# Reshaping a nanobody against an archaeal dephospho-CoA kinase

The target is an archaeal GTP-dependent dephospho-CoA kinase, an enzyme of coenzyme A biosynthesis; the sequence shown may be just one domain of it.

Target sequence: MGRKLVLTNSLRARLKEPLGELIRGEPEEVFELLKERVRDRKLITVGDVVTSNALRFGLKPWVAIVDGKAMRRPVEGTQELQVAWDRVLRLSNQPSTISGEAWSTIGSALRSGDTLVLVDGEEDLLTLVAVLCAPEGSVVIYGQPGEGVVLVEVSSSTKKAFREIVSSMRQVES

Starting nanobody: DVQLQASGGGSVQAGGSLRLSCVASQNLSSFIAIGWYRQVPGSQRERVALIYRDNLFYAGSVEGRFTISRDNAKNSIYLQMNNLKPEDSAVYYCRANNRNSYWGQGTQVTVSS

In silico complex, binder last:
């Protein structure tokens, strides 16, 4: 297994700031704007609410990373969200961490596309993995609670900045 | 058990149109998702159109040219394909999902230039 990365307190404070462009507004307004921003690019969503809203407002994520806790039904019992994707992968990820297996699992999802990654645990930090593994030109979005949606355009410069963030996390042997 | 019977394929010149049909053995309202896929021999299947609940989604390569629809009274799923291109040539499969996934047997579409 790969090494586990653990969030430090100082990095946690930094990550409360949006990692990209914050698009404020009600979900309907936000997702209408997102249709133009995404167009024919690959869309990756991280988080249950942003994923559900994307589908609701007519945007199908190419890859979605969710933990299933905010969905209307339990992940195992619903199956309803899962049928929007051709493949479902499962990943365990403890709170405030990036598990060593996250890189291979999310990397696999982003090589194939049309994949839902179901996370047992917490998916918040997996935005970092998604940006680093996604093809350049992709768009990654996640929710900013109480404010709106954050959009990250995947480029060599955003990957460089995100690698710096990941390199400041603490490595732990499991 | 659910059965899906796909039909409507054929040969057409580039720029032409075809309408694919898929008849389900049970009520379409029992499915959460209904889609059309295509496959060229030796390649992975590609989803070209999806109805997920009340939302329609299309692959970028077919957006604006293909329209997925359904007729609940006839238990039928359709794919209207307009402005066909040689690269649209493939076997087309319908798919329907509830808790399980069901596939039609496929129908060949051949577009000649």
């Amino acid at each position: 297994m790969g090494r586990k990365l653990v969030l430090t307190n100082s990095l946690r404070a930094r990550l409360k700031e949006p990692l990209g462009e914050l698009i404020r507004g009600e979900p309907e307004e936000v997702f209408e704007l997102l249709k133009e921003r995404v167009r024919d690019r690959k869309l990756i969503t991280v988080g249950d609410v942003v994923t559900s809203n994307a589908l609701r407002f007519g945007l199908k994520p190419w890859v979605a990373i969710v933990d299933g806790k905010a969905m209307r039904r339990p992940v195992e019992g619903t199956q309803e969200l899962q049928v929007a994707w051709d493949r479902v992968l499962r990943l365990s990820n403890q709170p405030s961490t990036i598990s060593g297996e996250a890189w291979s699992t999310i990397g696999s999802a982003l090589r194939s596309g049309d994949t839902l990654v179901l996370v047992d645990g917490e998916e918040d930090l997996l935005t970092l993995v998604a940006v680093l593994c996604a093809p350049e030109g992709s768009v990654v979005i996640y929710g900013q609670p109480g404010e709106g949606v954050v959009l990250v355009e995947v480029s060599s410069s955003t990957k460089k900045a995100f690698r710096e963030i990941v390199s400041s996390m603490r490595q732990v042997e499991s | 058990d659910v059965q899906l019977q796909a039909s409507g394929g054929g040969s057409v010149q580039a720029g032409g149109s075809l309408r694919l049909s898929c008849v389900a053995s049970q009520n379409l309202s029992s499915f959460i998702a209904i889609g059309w896929y295509r496959q060229v021999p030796g390649s992975q299947r590609e989803r070209v159109a999806l109805i997920y609940r009340d939302n329609l989604f299309y692959a970028g390569s077919v957006e604006g040219r293909f329209t997925i629809s359904r007729d609940n009274a006839k238990n039928s799923i359709y794919l209207q394909m307009n402005n066909l291109k040689p690269e649209d040539s493939a076997v087309y499969y319908c798919r329907a999902n509830n808790r399980n996934s069901y596939w039609g047997q496929g129908t060949q579409v051949t577009v000649s230039s």

The site on the target includes the helical residues Leu55, Arg56, Glu76 and Gln79 through Ala84, along with the loop residues Gly58 through Lys60, Trp85, Asp86 and Asp114. Numbering runs sequentially along each chain and follows no antibody scheme.

Every structure here, and every verdict on whether a swap helps binding, comes from computation rather than measurement. Each trial is compared with the incumbent, the best design so far.

## Trial 1: R99K

What happens when Arg99 in the binder's CDR3 becomes lysine?

Prediction: The design ranks about the same. Arg99 only grazes the target's Gln79, and lysine makes no steady contact, so there seems little to lose. Elsewhere, the binder's Tyr52 gains a hydrogen bond to the target's Glu76. The starting design remains the incumbent.

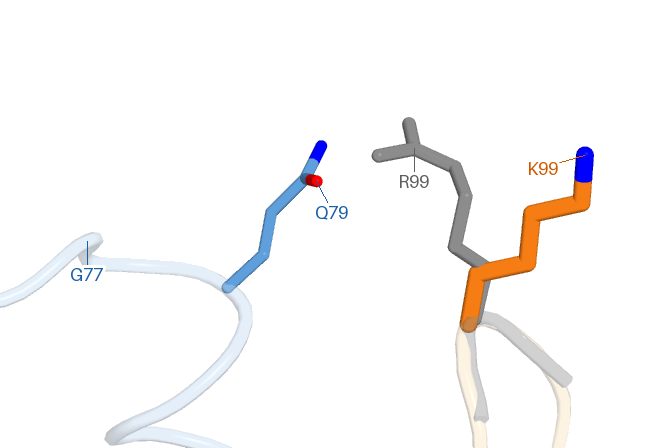
R99K near the target's Gly77 and Gln79, with the old side chain in gray, the new one in orange and target residues in blue. Throughout, dashed lines are the polar contacts of just the one model drawn; the text follows the consensus of the predictions, so the two can differ.

## Trial 2: N98F

What does an aromatic ring do next door, in place of Asn98?

Prediction: The modelled interaction gets stronger. Asparagine merely brushes the target's Val83, whereas phenylalanine rests against its Glu80. Glutamate has a nonpolar stem beneath its charge, which plausibly offers the ring a surface to cover. The binder's framework Tyr37 also gains a hydrogen bond to the target's Asp86. N98F is carried forward.

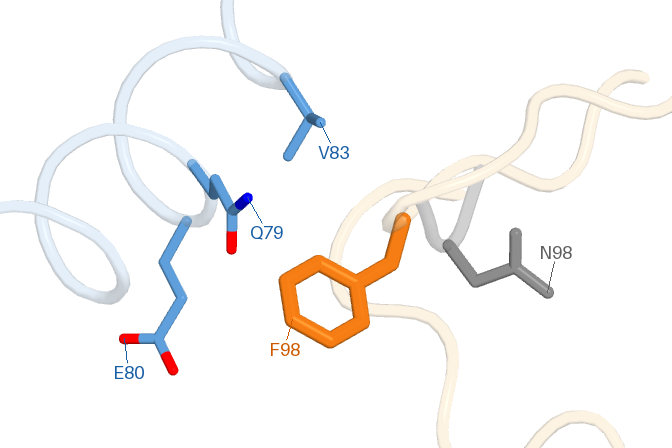
N98F beside the target's Gln79, Glu80 and Val83.

## Trial 3: F57Q

How does the binder fare with glutamine replacing Phe57 in CDR2?

Prediction: It ranks far worse. The ring lies across the target's Leu55, Gly58, Leu59 and Lys60, and with glutamine the binder can no longer be placed reliably. A flexible, polar amide is probably a poor cover for this largely nonpolar patch. Phe57 stays.

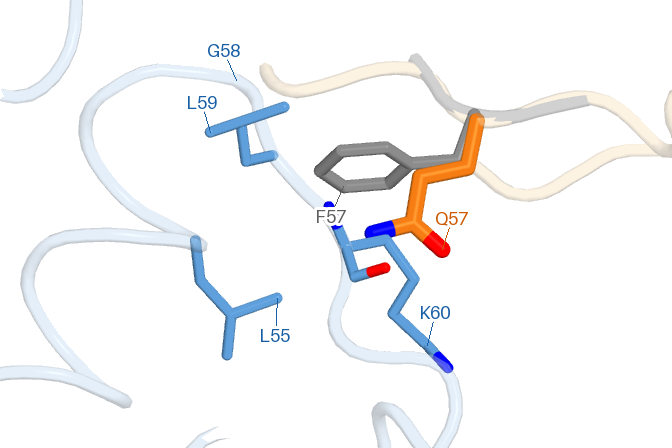
F57Q laid onto the earlier design's pose, with the target's Leu55, Gly58, Leu59 and Lys60.

## Trial 4: N97L

Asn97 in CDR3 sits against the target's Val83. What does leucine do there?

Prediction: The modelled interaction gets much weaker, and no dependable binding geometry emerges. Pairing leucine with valine sounds reasonable, and the original contact does not explain the loss. Perhaps the position needs a side chain that can hydrogen-bond. The swap is dropped.

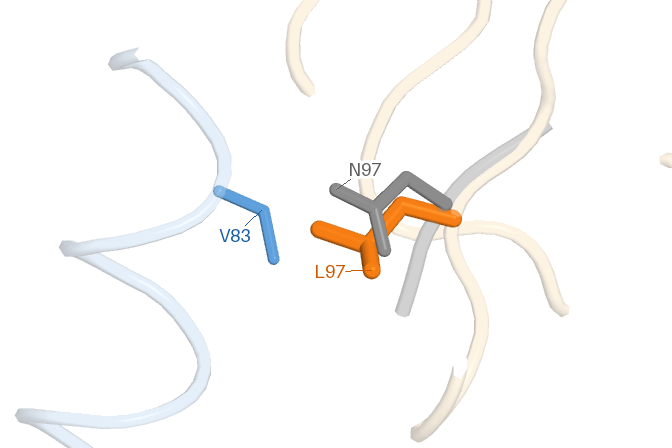
N97L laid onto the earlier design's pose, next to the target's Val83.

## Trial 5: F57G

What if the binder's Phe57 becomes glycine, which has no side chain?

Prediction: Predicted affinity decreases sharply, and the binder's placement is again uncertain. Glycine leaves nothing to cover the target's Leu55 and Gly58 through Lys60, and it may loosen the backbone too. Together with F57Q, this suggests that the patch needs a large nonpolar partner. The incumbent stands.

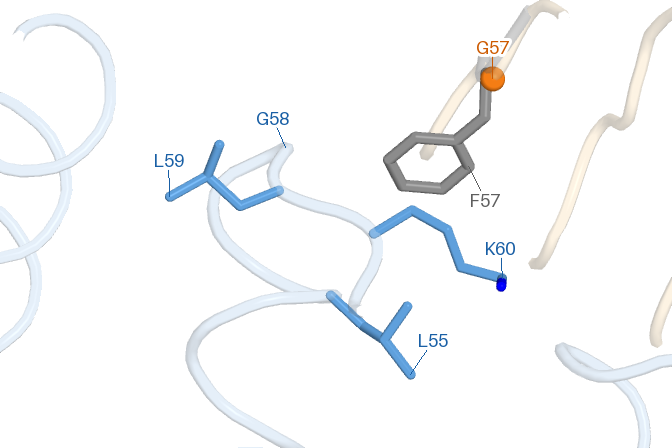
F57G laid onto the earlier design's pose, with the target's Leu55, Gly58, Leu59 and Lys60.

## Trial 6: N97R

How does arginine fare in place of the binder's Asn97?

Prediction: Predicted affinity increases. Arginine keeps the contact with the target's Val83, donates hydrogen bonds to the backbone of Val83 and Trp85, and forms a salt bridge with Asp86. Its long stem and charged tip seem to suit a spot where nonpolar and polar groups meet. Asparagine offers only part of that chemistry, and leucine none of the polar part. N97R joins N98F in the incumbent.

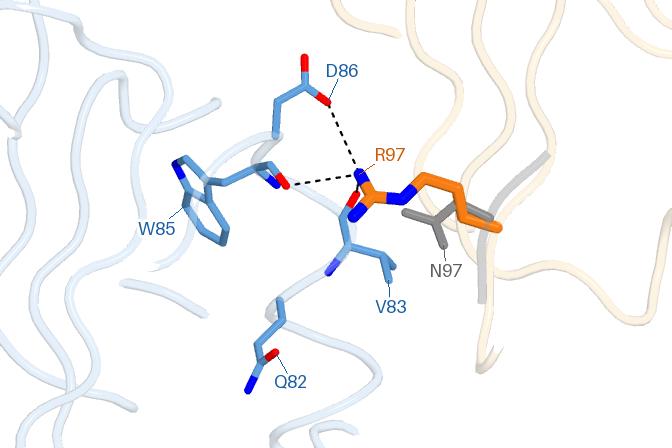
N97R among the target's Gln82, Val83, Trp85 and Asp86.

## Trial 7: I32T and R95K

What follows when Ile32 in CDR1 becomes threonine and Arg95 in CDR3 becomes lysine?

Prediction: The pair ranks far worse. Isoleucine touches the target's Glu80 and Val83, but the smaller threonine reaches only Val83. Lysine keeps the positive charge, yet the salt bridge to the target's Asp86 fades to a faint contact. The binder's Arg97 also loses its own bridge to Asp86 and its bond to the Val83 backbone. Either swap could be responsible, and neither is kept.

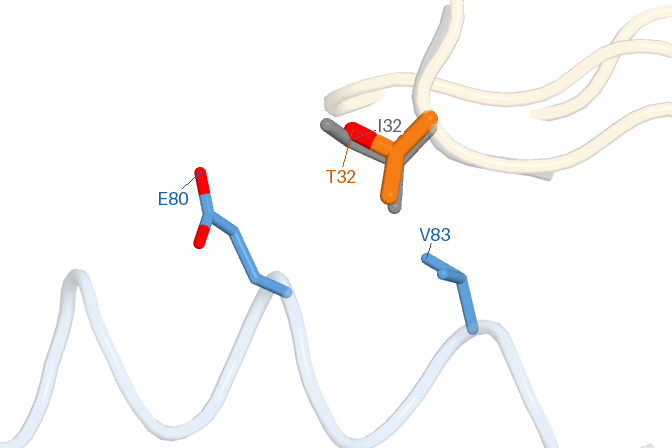
I32T beside the target's Glu80 and Val83.

## Trial 8: R99K

In the present incumbent, the binder's Arg99 hydrogen-bonds to the target's Gln79. What does lysine do in this setting?

Prediction: The modelled interaction is essentially unchanged. Lysine gives up the hydrogen bond but leans against Gln79, so that bond appears to be dispensable. Arg99 stays.

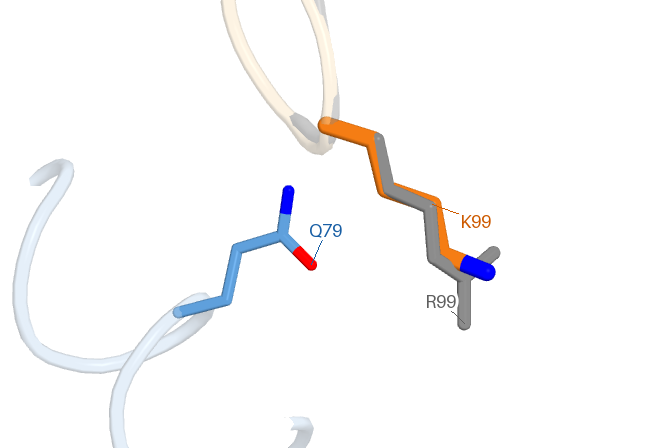
R99K next to the target's Gln79.

## Trial 9: L50F

What comes of enlarging Leu50 in CDR2 to phenylalanine?

Prediction: Predicted affinity holds about level. Leucine only skims the target's Lys60 and Ala84, while the ring settles against both. There seems to be room for it, but fuller contact brings no clear gain, and the incumbent stands.

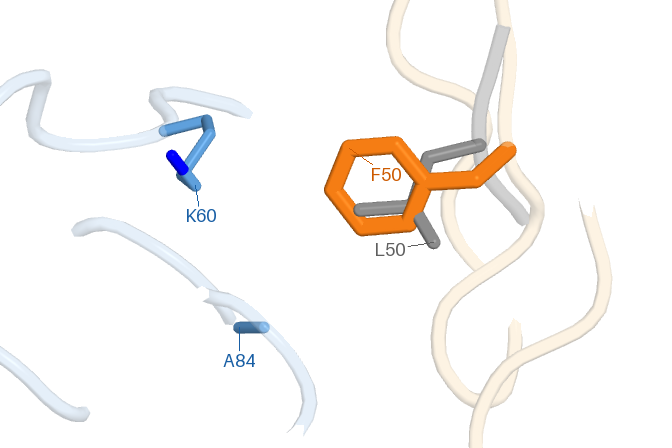
L50F with the target's Lys60 and Ala84.

## Trial 10: N55V

And if Asn55, also in CDR2, becomes valine?

Prediction: The ranking hardly moves. Both side chains make only glancing contact with the target's Leu55, Arg56 and Gly58, which may be why polarity matters little here. The swap is not adopted.

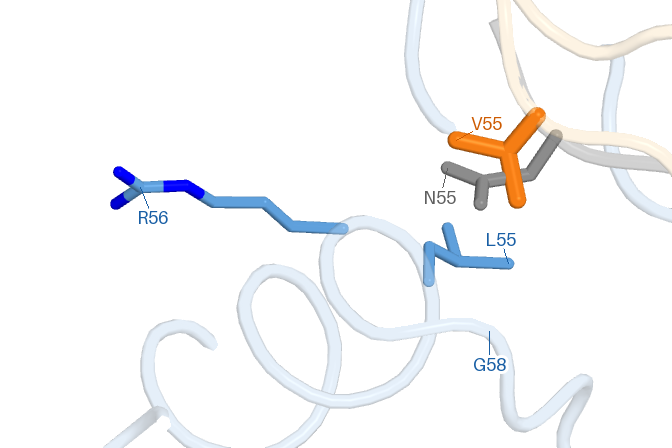
N55V near the target's Leu55, Arg56 and Gly58.

## Trial 11: Y52M

What is the effect of methionine in place of Tyr52 in CDR2?

Prediction: The modelled interaction gets far weaker, leaving no trustworthy arrangement of the complex. Tyrosine nestles among the target's Leu55, Glu80, Val83 and Ala84 and hydrogen-bonds to the Glu80 backbone. Methionine has neither the rigid ring nor the hydroxyl, and either loss could matter. Tyr52 is retained.

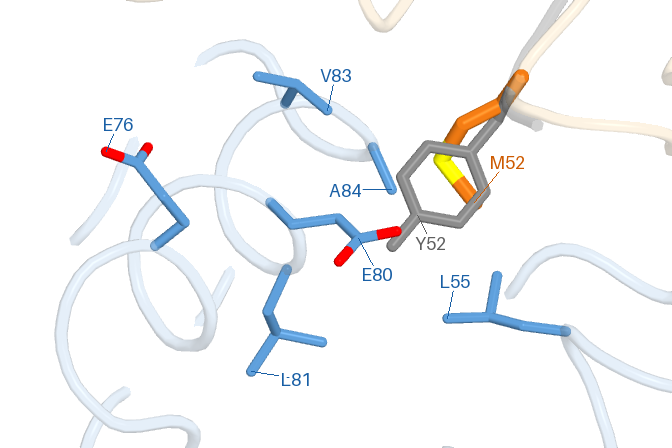
Y52M laid onto the earlier design's pose, with the target's Leu55, Glu76, Glu80, Leu81, Val83 and Ala84.

## Trial 12: A33V and R53L

How does the design respond to valine at Ala33 in CDR1, together with leucine at Arg53 in CDR2?

Prediction: It ranks far worse, and its position on the target becomes doubtful. Ala33 fits against the target's Val83, where a branched side chain might be crowded. Arg53 forms a salt bridge with the target's Glu80, which leucine cannot make. The trial cannot separate these explanations, and both swaps are discarded.

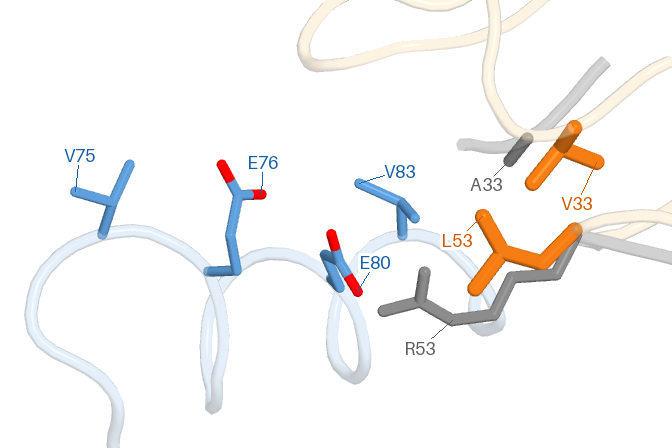
A33V and R53L laid onto the earlier design's pose, with the target's Val75, Glu76, Glu80 and Val83.

## Trial 13: I32Y and A33R

What happens when CDR1 takes tyrosine at Ile32 and arginine at Ala33?

Prediction: Predicted affinity decreases steeply, with no convincing placement of the binder. Both original residues contact the target's Val83, and Ile32 also meets its Glu80. The larger replacements may overfill this space, though neither is tested alone. The incumbent is unchanged.

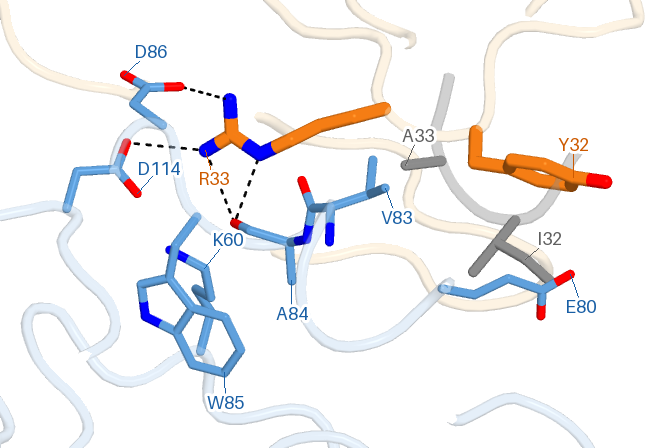
I32Y and A33R laid onto the earlier design's pose, with target residues including Glu80, Val83, Ala84 and Asp86.

## Trial 14: L50F and N55V

What do these two CDR2 swaps do when made together?

Prediction: The combination ranks better. Where leucine and asparagine made only light contact, Phe50 now lies against the target's Lys60 and Val55 against its Arg56. Both target residues have long hydrocarbon stems that can accommodate nonpolar neighbors. Since each swap alone changed little, the gain belongs to the pair, perhaps as small benefits adding up. Both enter the incumbent.

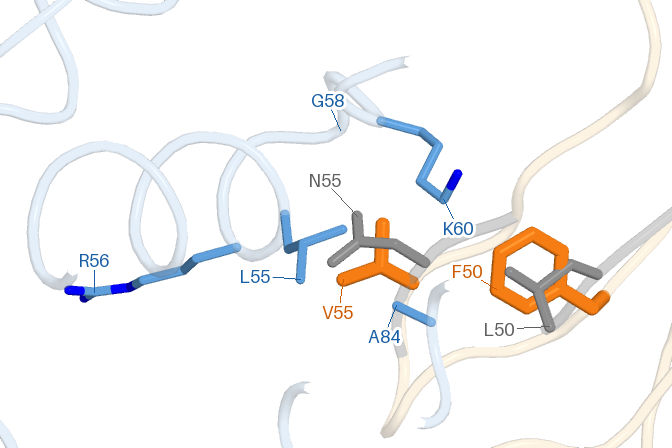
L50F and N55V with the target's Leu55, Arg56, Gly58, Lys60 and Ala84.

## Trial 15: F50Y

What does adding a hydroxyl to the binder's Phe50 do?

Prediction: The modelled interaction gets much weaker. Phenylalanine's contact with the target's Lys60 gives way to a slight touch on Lys60 and Ala84. The binder's Arg47 and Arg97 both lose their salt bridges to the target's Asp86. A position that accepts leucine or phenylalanine may lack the room or the polar partner for a hydroxyl, unsettling the nearby network. Phe50 stays.

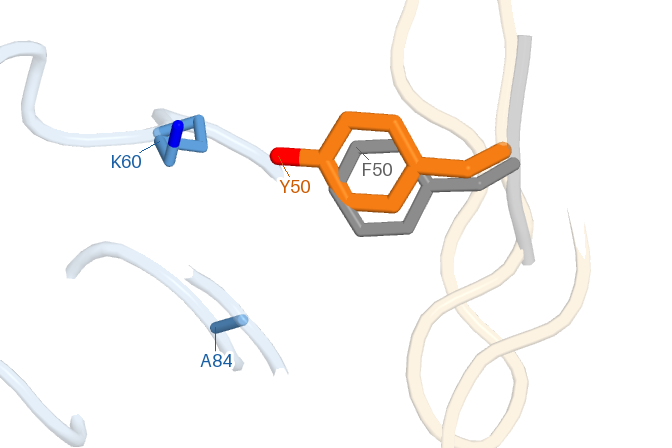
F50Y beside the target's Lys60 and Ala84.

## The resulting design

The best design overall carries L50F, N55V, N97R and N98F. It ranks far better than the start, and its interface is predicted with confidence.

Final sequence: DVQLQASGGGSVQAGGSLRLSCVASQNLSSFIAIGWYRQVPGSQRERVAFIYRDVLFYAGSVEGRFTISRDNAKNSIYLQMNNLKPEDSAVYYCRARFRNSYWGQGTQVTVSS

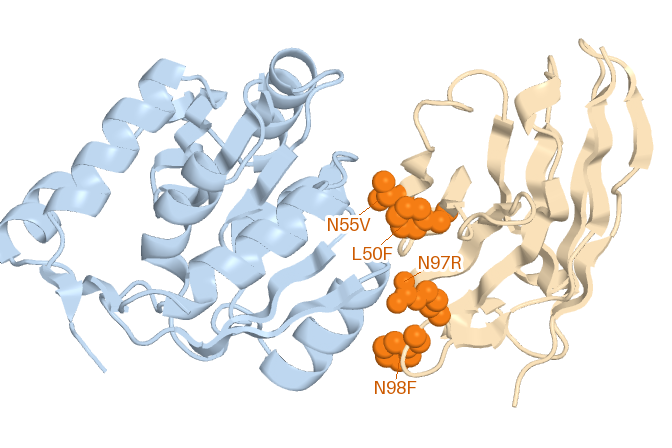
The whole final complex, with the target in pale blue, the binder in pale orange and side chains that differ from the start as orange spheres.

## What this target wants from a binder

The predictions favor aromatic cover for the target's nonpolar surfaces: the binder's Phe57 over Leu55 and Gly58 through Lys60, and its Tyr52 among Leu55, Glu80, Val83 and Ala84. Phe98 adds useful contact with the target's Glu80, while Phe50 and Val55 help as a pair against the target's Lys60 and Arg56.

They also favor arginine facing the target's acidic residues. The binder's Arg47, Arg95 and Arg97 converge on Asp86, supported by its Tyr37. Arg47 also bridges to the target's Asp114, and Arg53 to its Glu80. Binder position 99 accepts arginine or lysine.

The modelled results argue against removing the rings at binder positions 52 and 57, placing leucine at 97, or adding a hydroxyl to the ring at 50. Keeping the binder's Ile32 and small Ala33 against the target's Val83 looks prudent, as does keeping Arg53 and Arg95, although these four were only ever changed in pairs.